# A minibinder against a Rhizobiaceae DUF86 domain-containing protein

The binder covers a mostly helical surface of a DUF86 domain-containing protein from Rhizobiaceae. This surface has basic residues on one side, acidic and aromatic residues on the other, and a short, largely polar loop. The 82-residue binder lays its third helix across it, with further contacts mainly from its first and second helices.

Target sequence: MNDTSLVEHLLLMQEMAHDAEEFCADFDDAQFLADRKTQQACILNLLIMGECSARILKEQPAFADVFPHIPYRDMKGMRNHIAHGFSTLNLETIWATLDQFLPNVISILPAAIEAAIRYENDL

Starting binder: MSEKEEEDEKEKKELLEEIERLKEEISEVGAEPEDNIKEYVEEVQKKAESPDFDPDDDLSNLHFAVHQLRMALVFYKQKKNQ

The predicted pose of the binder on its target:
Amino acid sequence: MNDTSLVEHLLLMQEMAHDAEEFCADFDDAQFLADRKTQQACILNLLIMGECSARILKEQPAFADVFPHIPYRDMKGMRNHIAHGFSTLNLETIWATLDQFLPNVISILPAAIEAAIRYENDL
Amino acid sequence: MSEKEEEDEKEKKELLEEIERLKEEISEVGAEPEDNIKEYVEEVQKKAESPDFDPDDDLSNLHFAVHQLRMALVFYKQKKNQ
């Protein structure tokens, strides 16, 4: 039995997203592609975000249906690829994910957390 | 076929169509996906045509294949503008 709540999954996702953004905050694409340590740190955080999404889809599908603004399946698929298909991982698309996709997730998370708190209180 | 199975099949078809559209967009900007992206997308497409297709995981894998192509397109467009 998973004892981590819906709100806790979203808070962890937010923490991991903010950390990944901070790790590469002053980077351009060339700096990221040259910095293995930063690559590995950001990829771990993306993996954890994807695991959070996978858990929400599995344990709280009704919430995922009523708050569809989070790209749950994109991030679950990302977790699958990092964990199981690492040999085909493309660092340029990881960079584009951090630069173009991650900010959108960060912007959505405060509303998602607020919705999740209300959702859990109404249960 | 249940309503859930019909929705999953529709979603699968839409994602496969989007993959082809994104490949065309990448070609229109004068680029081609790198080998590791092509290999990943091909594996996911092959699984989608397989009797082993599992909507719980494989729809998410299709979503990520689409994401990979979108991010590749973003990256290639940025390089073309430099």

All structures and changes in binding described here are predictions, not measurements. Each variant is made from the running best, initially the starting binder. Target residues are labelled as such, and all others belong to the binder.

Variant 1. Glu11Met and Met71Phe, when placed in the starting binder, shift predicted binding very unfavorably. Beforehand, Glu11 in helix 1 forms a salt bridge with target Arg73, and Met71 in helix 3 rests against target Thr93, Ala96 and Thr97. The variant cannot be placed reliably on the target, so its contacts are unknown. Losing the charge pair or replacing a flexible chain with a rigid ring could each be responsible. Neither mutation is kept.

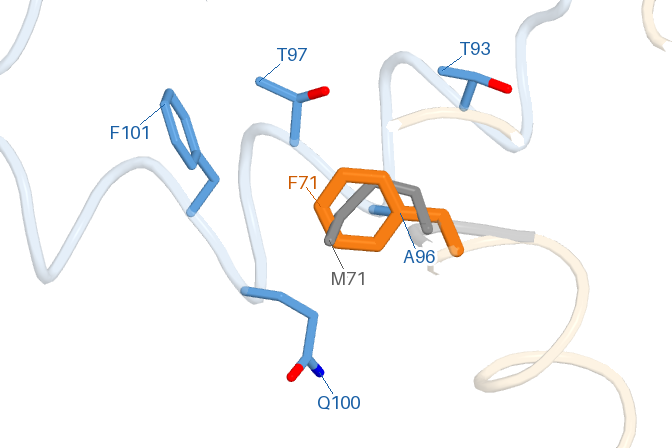
Met71Phe near target Thr93, Ala96 and Thr97, with the old side chain gray, the new one orange and target residues blue. Dashes in these pictures mark polar contacts in a single prediction; the discussion ignores those that don't recur across predictions.

Variant 2. The binder with Asp57Glu and Phe64Tyr, both in helix 3, is a stronger predicted hit than the running best. Glu57 retains the salt bridge to target Lys76 and adds a hydrogen bond to target Asn80, plausibly through its longer reach. Tyr64 covers target Gly77, Met78 and His81, as phenylalanine does. Both mutations are carried forward.

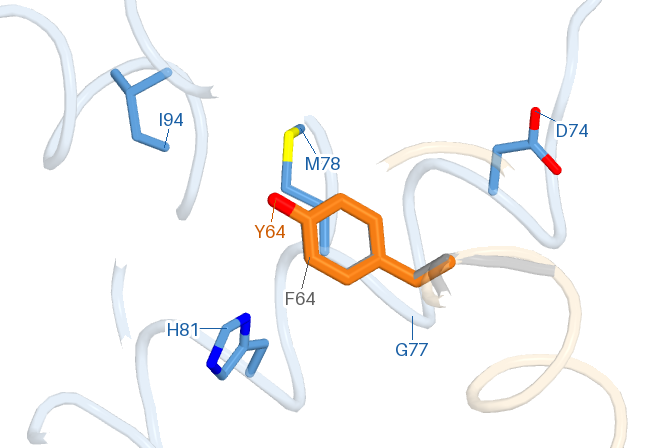
Phe64Tyr beside target Gly77, Met78 and His81.

Variant 3. The computed binding call for Glu11Asp, Glu39Gln and Asn61Val is a loss. Asp11 gives up the salt bridge to target Arg73, probably because it is too short. Val61 cannot make the side-chain hydrogen bond that Asn61 offers target Asn80, and the bond from Glu57 to that residue also disappears. Gln39 in helix 2 still lies against target Thr88, so the missing polar contacts are the likelier cause. The variant is dropped.

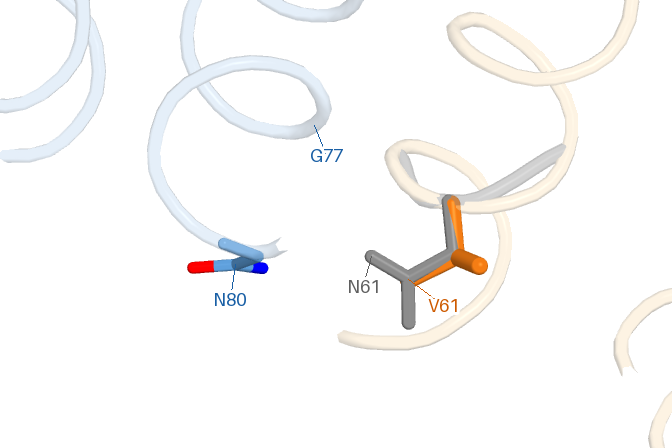
Asn61Val with target Gly77 and Asn80.

Variant 4. Glu57Ser, Gln78His and Gln82Leu are expected to leave the binder holding the target less tightly. The short, neutral Ser57 loses the salt bridge to target Lys76 and only grazes target Asn80. Positions 78 and 82, at the binder's C-terminal end, have little contact before or after, which points to position 57 as the probable source of the loss. The running best stands.

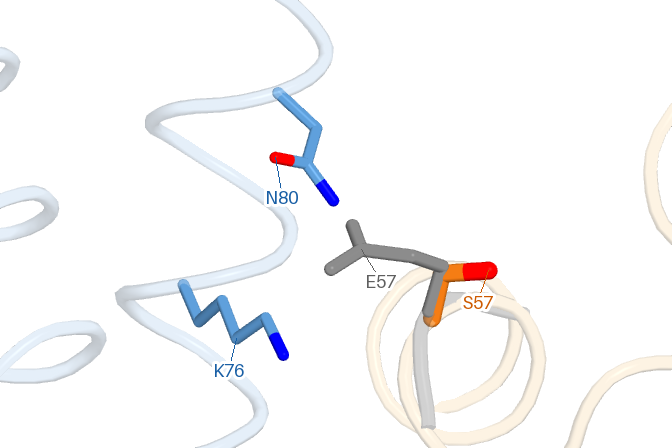
Glu57Ser next to target Lys76 and Asn80.

Variant 5. Glu34Gln, Glu57Val and Gln68Arg, introduced into the running best, move predicted binding sharply for the worse. The original residues hydrogen-bond to target Asn90, Asn80 and Thr93, respectively, and Glu57 also pairs with target Lys76. No dependable bound arrangement emerges for the variant. Valine cannot supply the charge pair, and arginine may be too long for the space by the target loop, but these are inferences. None is retained.

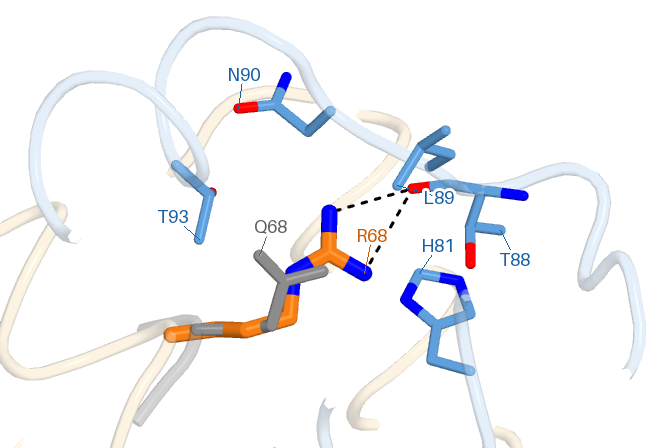
Gln68Arg among target His81, Thr88, Leu89, Asn90 and Thr93.

Variant 6. With Asn36Phe, Met71Phe and Ala72Leu, the binder is modelled as a far weaker hit than the running best. Phe36 in helix 2 still meets target Thr88 and Asn90 but lacks asparagine's hydrogen bonds to target Asn90 and the backbone of target Leu89. Phe71 keeps target Ala96 while trading target Thr93 and Thr97 for Gln100 and Phe101. Leu72 makes only glancing contact, and Gln68 loses its hydrogen bond to target Thr93. Added bulk seems a poor substitute for these polar links, and the variant is discarded.

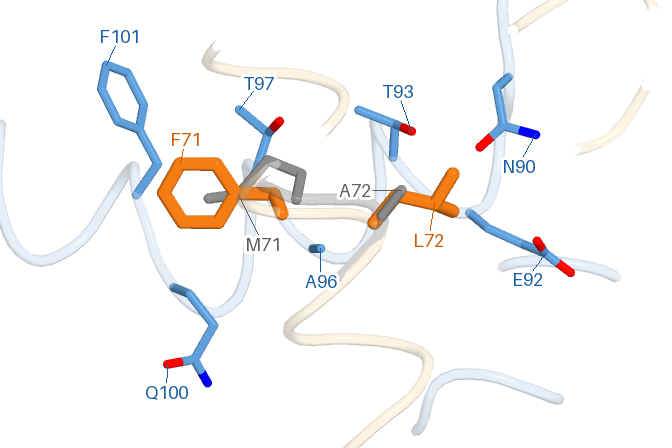
Met71Phe and Ala72Leu facing target Thr93, Ala96, Thr97, Gln100 and Phe101.

Variant 7. For Tyr40Phe, Tyr64Phe and Tyr76Ile, the predicted binding call is essentially no change. Phe40 stays against target His81 and Phe64 against target Gly77, Met78 and His81, suggesting that the rings matter more than their hydroxyls. Ile76 gives up only a faint contact with target Glu92. Because position 64 reverts without evident cost, Asp57Glu may explain the gain in variant 2, although neither variant isolates it. The running best keeps its tyrosines.

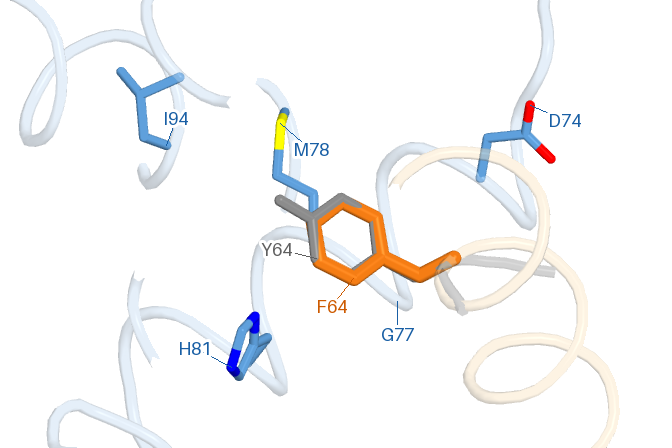
Tyr64Phe alongside target Gly77, Met78 and His81.

Variant 8. Asn36Ala and Ser60Asn are predicted to leave the binder gripping the target much less tightly. Ala36 touches target Thr88 but loses the hydrogen bonds into the target loop. Asn60 sits against target Arg73 and Lys76, as serine does, yet the backbone hydrogen bond between Asp56 and target Lys76 is gone, perhaps because the larger residue pushes the helices apart. Lys4 no longer lies near the like-charged target Arg73, but any relief appears insufficient. Both mutations are set aside.

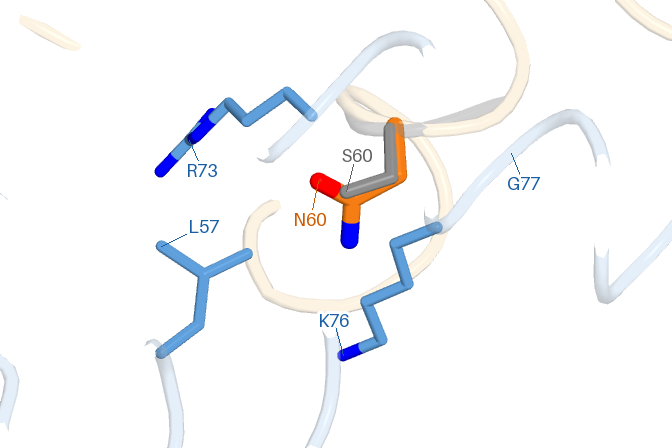
Ser60Asn near target Arg73, Lys76 and Gly77.

Variant 9. Ile37Leu and Val74Asn, when placed in the running best, leave predicted binding about where it is. Leu37 in helix 2 takes over isoleucine's contact with target Asn90, as might be expected of a similar aliphatic residue. Asn74 only brushes target Gln100, where valine makes closer contact, while Gln68 settles against target Thr93. These positions appear to allow some variation, but neither mutation is adopted.

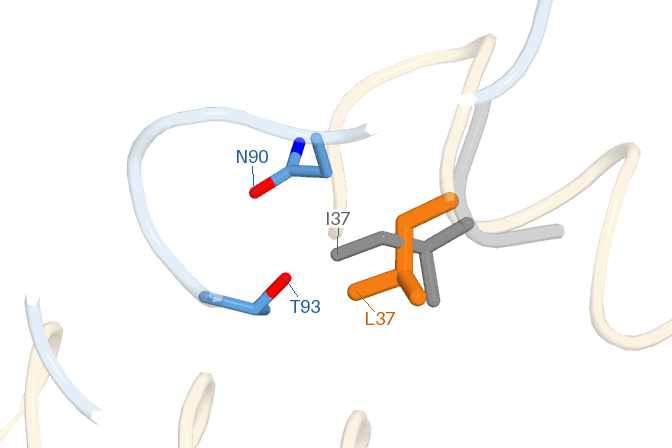
Ile37Leu with target Asn90 and Thr93.

Variant 10. The binder carrying Glu34Arg, Val74Ile and Phe75Tyr is a stronger computed hit than the running best. In the loop before helix 2, Glu34 hydrogen-bonds to target Asn90 but sits near the negative target Glu92. Arg34 exchanges that arrangement for a salt bridge with target Glu92. Tyr75 preserves the ring's contacts with target Asp29, Glu92 and Trp95 and adds a hydrogen bond to that aspartate, while Ile74 remains against target Gln100. A better match to this acidic patch is the likely explanation, though the credit cannot be divided. All three mutations are carried forward.

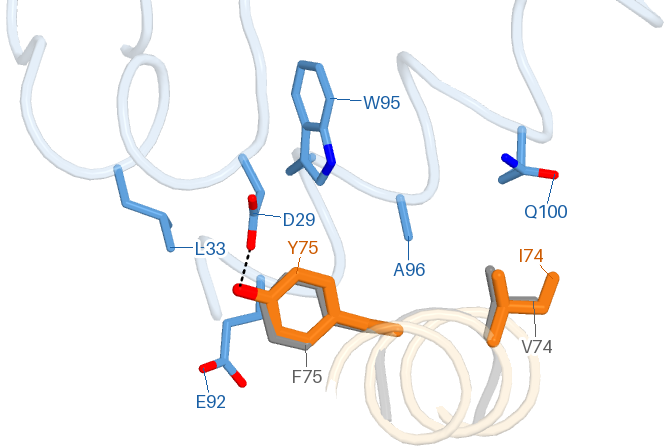
Phe75Tyr and Val74Ile beside target Asp29, Glu92, Trp95 and Gln100.

Variant 11. The modelled binding call for His63Thr, Met71Leu and Ala72Asp is a large loss. Thr63 stays against target Arg73 and Asp74 but lacks histidine's hydrogen bond to the latter. The branched Leu71 leaves target Thr93, Ala96 and Thr97 for Gln100, and Asp72 finds no lasting partner. The binder shifts as a whole: His67 now meets target Asp74, while Asn36 and Ile37 lose contacts with the target loop. Changes along helix 3 thus seem able to unseat helix 2. The running best is unchanged.

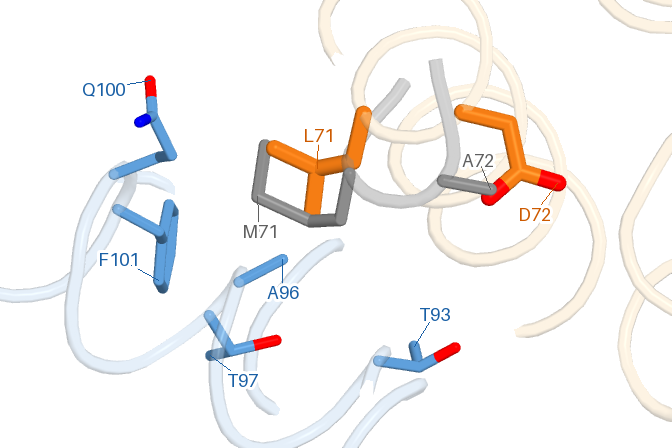
Met71Leu and Ala72Asp opposite target Thr93, Ala96, Thr97 and Gln100.

Variant 12. Arg34Tyr, Ser60His and His67Ile are expected to leave the binder far more loosely bound. Tyr34 forfeits the salt bridge to target Glu92. Ile67 touches target Asp74, whereas histidine hydrogen-bonds to target Thr97 and lies against it and target Phe101. Asn36 also loses its hydrogen bonds to the target loop. His60 gains a hydrogen bond to target Lys76, apparently too little to compensate, and the variant is dropped.

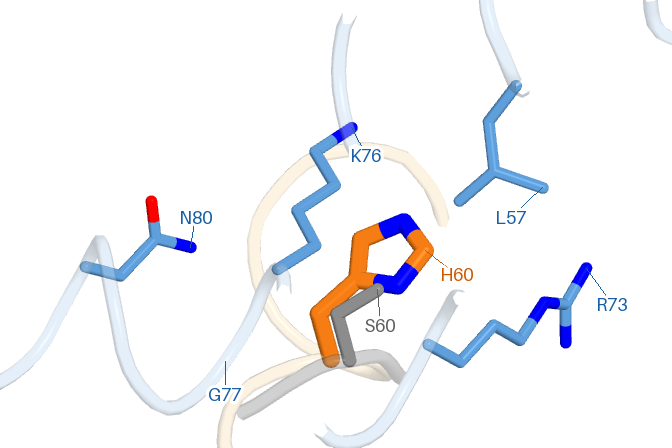
Ser60His among target Leu57, Arg73, Lys76, Gly77 and Asn80.

Variant 13. Asn36Ser and His67Tyr, added to the running best, give a strongly unfavorable shift in computed binding. Ser36 still hydrogen-bonds to target Asn90 but no longer reaches the backbone of target Leu89. Tyr67 reproduces histidine's contacts with target Thr97 and Phe101. However, His63 and Gln68 lose their hydrogen bonds to target Asp74 and Thr93, and Met71 comes away from target Thr97. The larger ring may hold its place at its neighbors' expense. Neither mutation is kept.

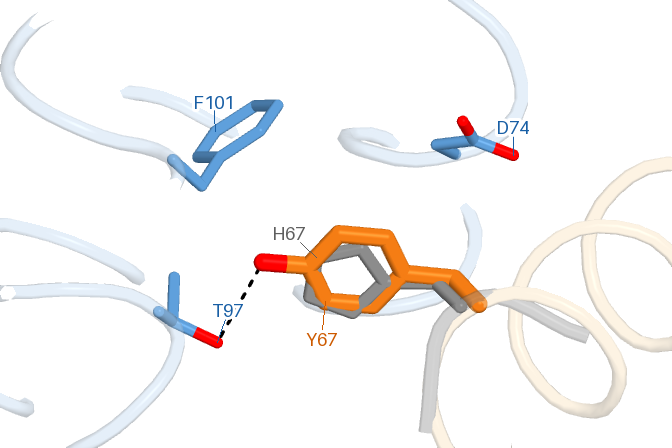
His67Tyr with target Asp74, Thr97 and Phe101.

Variant 14. With Glu11His, Asn36Met and Ile37Met, the binder is a weaker predicted hit than the running best. His11 touches and hydrogen-bonds to target Arg73 in place of the salt bridge. Met36 retains only the contact with target Thr88, and Met37 skims target Asn90 and Thr93, where isoleucine fits closely. A poorer hold on the target loop probably contributes again. The variant is not taken forward.

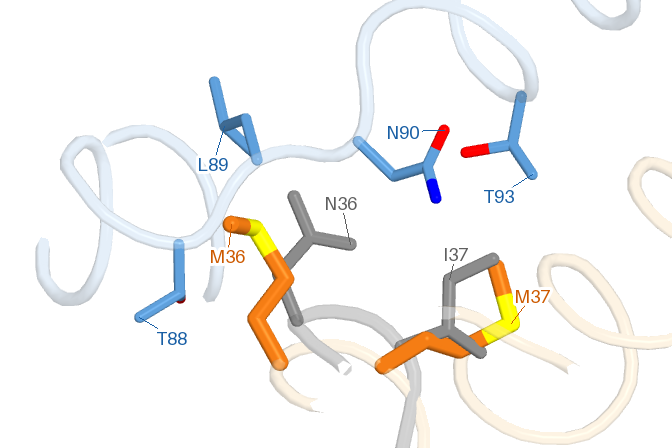
Asn36Met and Ile37Met near target Thr88, Leu89, Asn90 and Thr93.

Variant 15. The predicted binding call for Ala72Met and Tyr75Glu is a heavy loss. Glu75 replaces a well-seated, hydrogen-bonding ring with a negative charge close to target Asp29 and Glu92, where repulsion is likely. Met72 lacks even alanine's marginal contact with target Thr93. In addition, Gln68 touches target Thr93 without hydrogen-bonding to it, and Met71 parts from target Thr97. Both mutations are discarded.

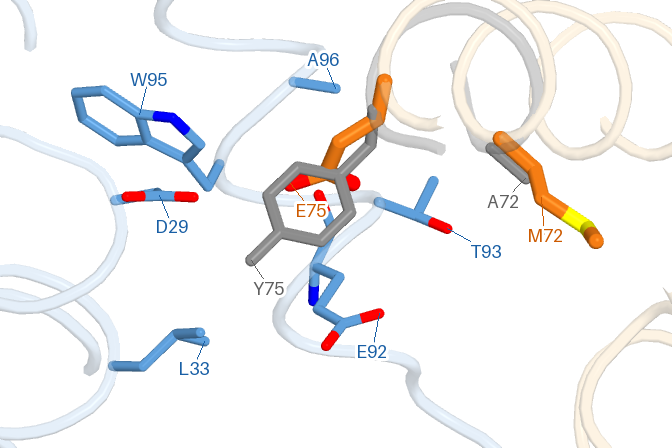
Tyr75Glu and Ala72Met beside target Asp29, Glu92, Thr93 and Trp95.

Variant 16. Glu39Pro and Ser60His are predicted to leave the binder attached much less tightly. Pro39 loses the contact with target Thr88 and may distort helix 2, since proline cannot donate a backbone hydrogen bond. His60 adds target Gly77 to serine's contacts, but Asp56 loses its hydrogen bond to target Lys76, and Glu57 its links to target Lys76 and Asn80. Crowding at position 60 would fit this result and variants 8 and 12, although each includes other mutations. The running best stands.

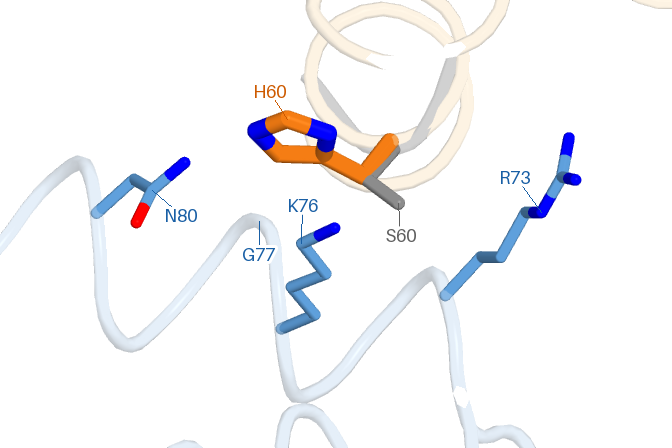
Ser60His facing target Arg73, Lys76, Gly77 and Asn80.

The overall best is variant 10, which carries Glu34Arg, Asp57Glu, Phe64Tyr, Val74Ile and Phe75Tyr. It is predicted to bind better than the starting binder, and its interface is modelled with confidence.

Final binder: MSEKEEEDEKEKKELLEEIERLKEEISEVGAEPRDNIKEYVEEVQKKAESPDFDPDEDLSNLHYAVHQLRMALIYYKQKKNQ

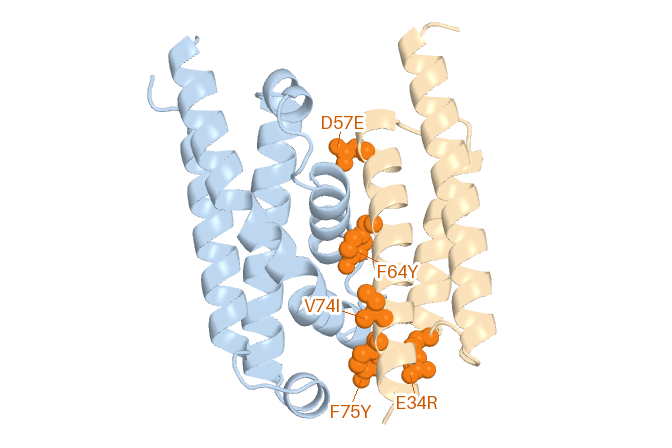
The final complex, with the target pale blue, the binder pale orange and side chains that differ from the start as orange spheres.

The predictions favor a binder that matches the charges on both sides of the site, although every preference is inferred from mutations made in groups. Glutamates at 11 and 57 reach target Arg73 and Lys76, while Arg34 and Tyr75 complement target Glu92 and Asp29. Between them, helix 3 carries the interface with a small residue at 60, hydrogen-bonding side chains at 61 and 68, histidines at 63 and 67, an aromatic ring at 64 and a flexible methionine at 71. Helix 2 supplies Asn36 to hydrogen-bond with the target loop, an aliphatic residue at 37 and a ring at 40.

The predictions disfavor replacing Asn36, shortening or neutralizing the glutamates at 11 and 57, and adding bulk at 60. They also argue against reshaping positions 67 and 71, putting proline in helix 2, or presenting a negative charge to the target's acidic patch.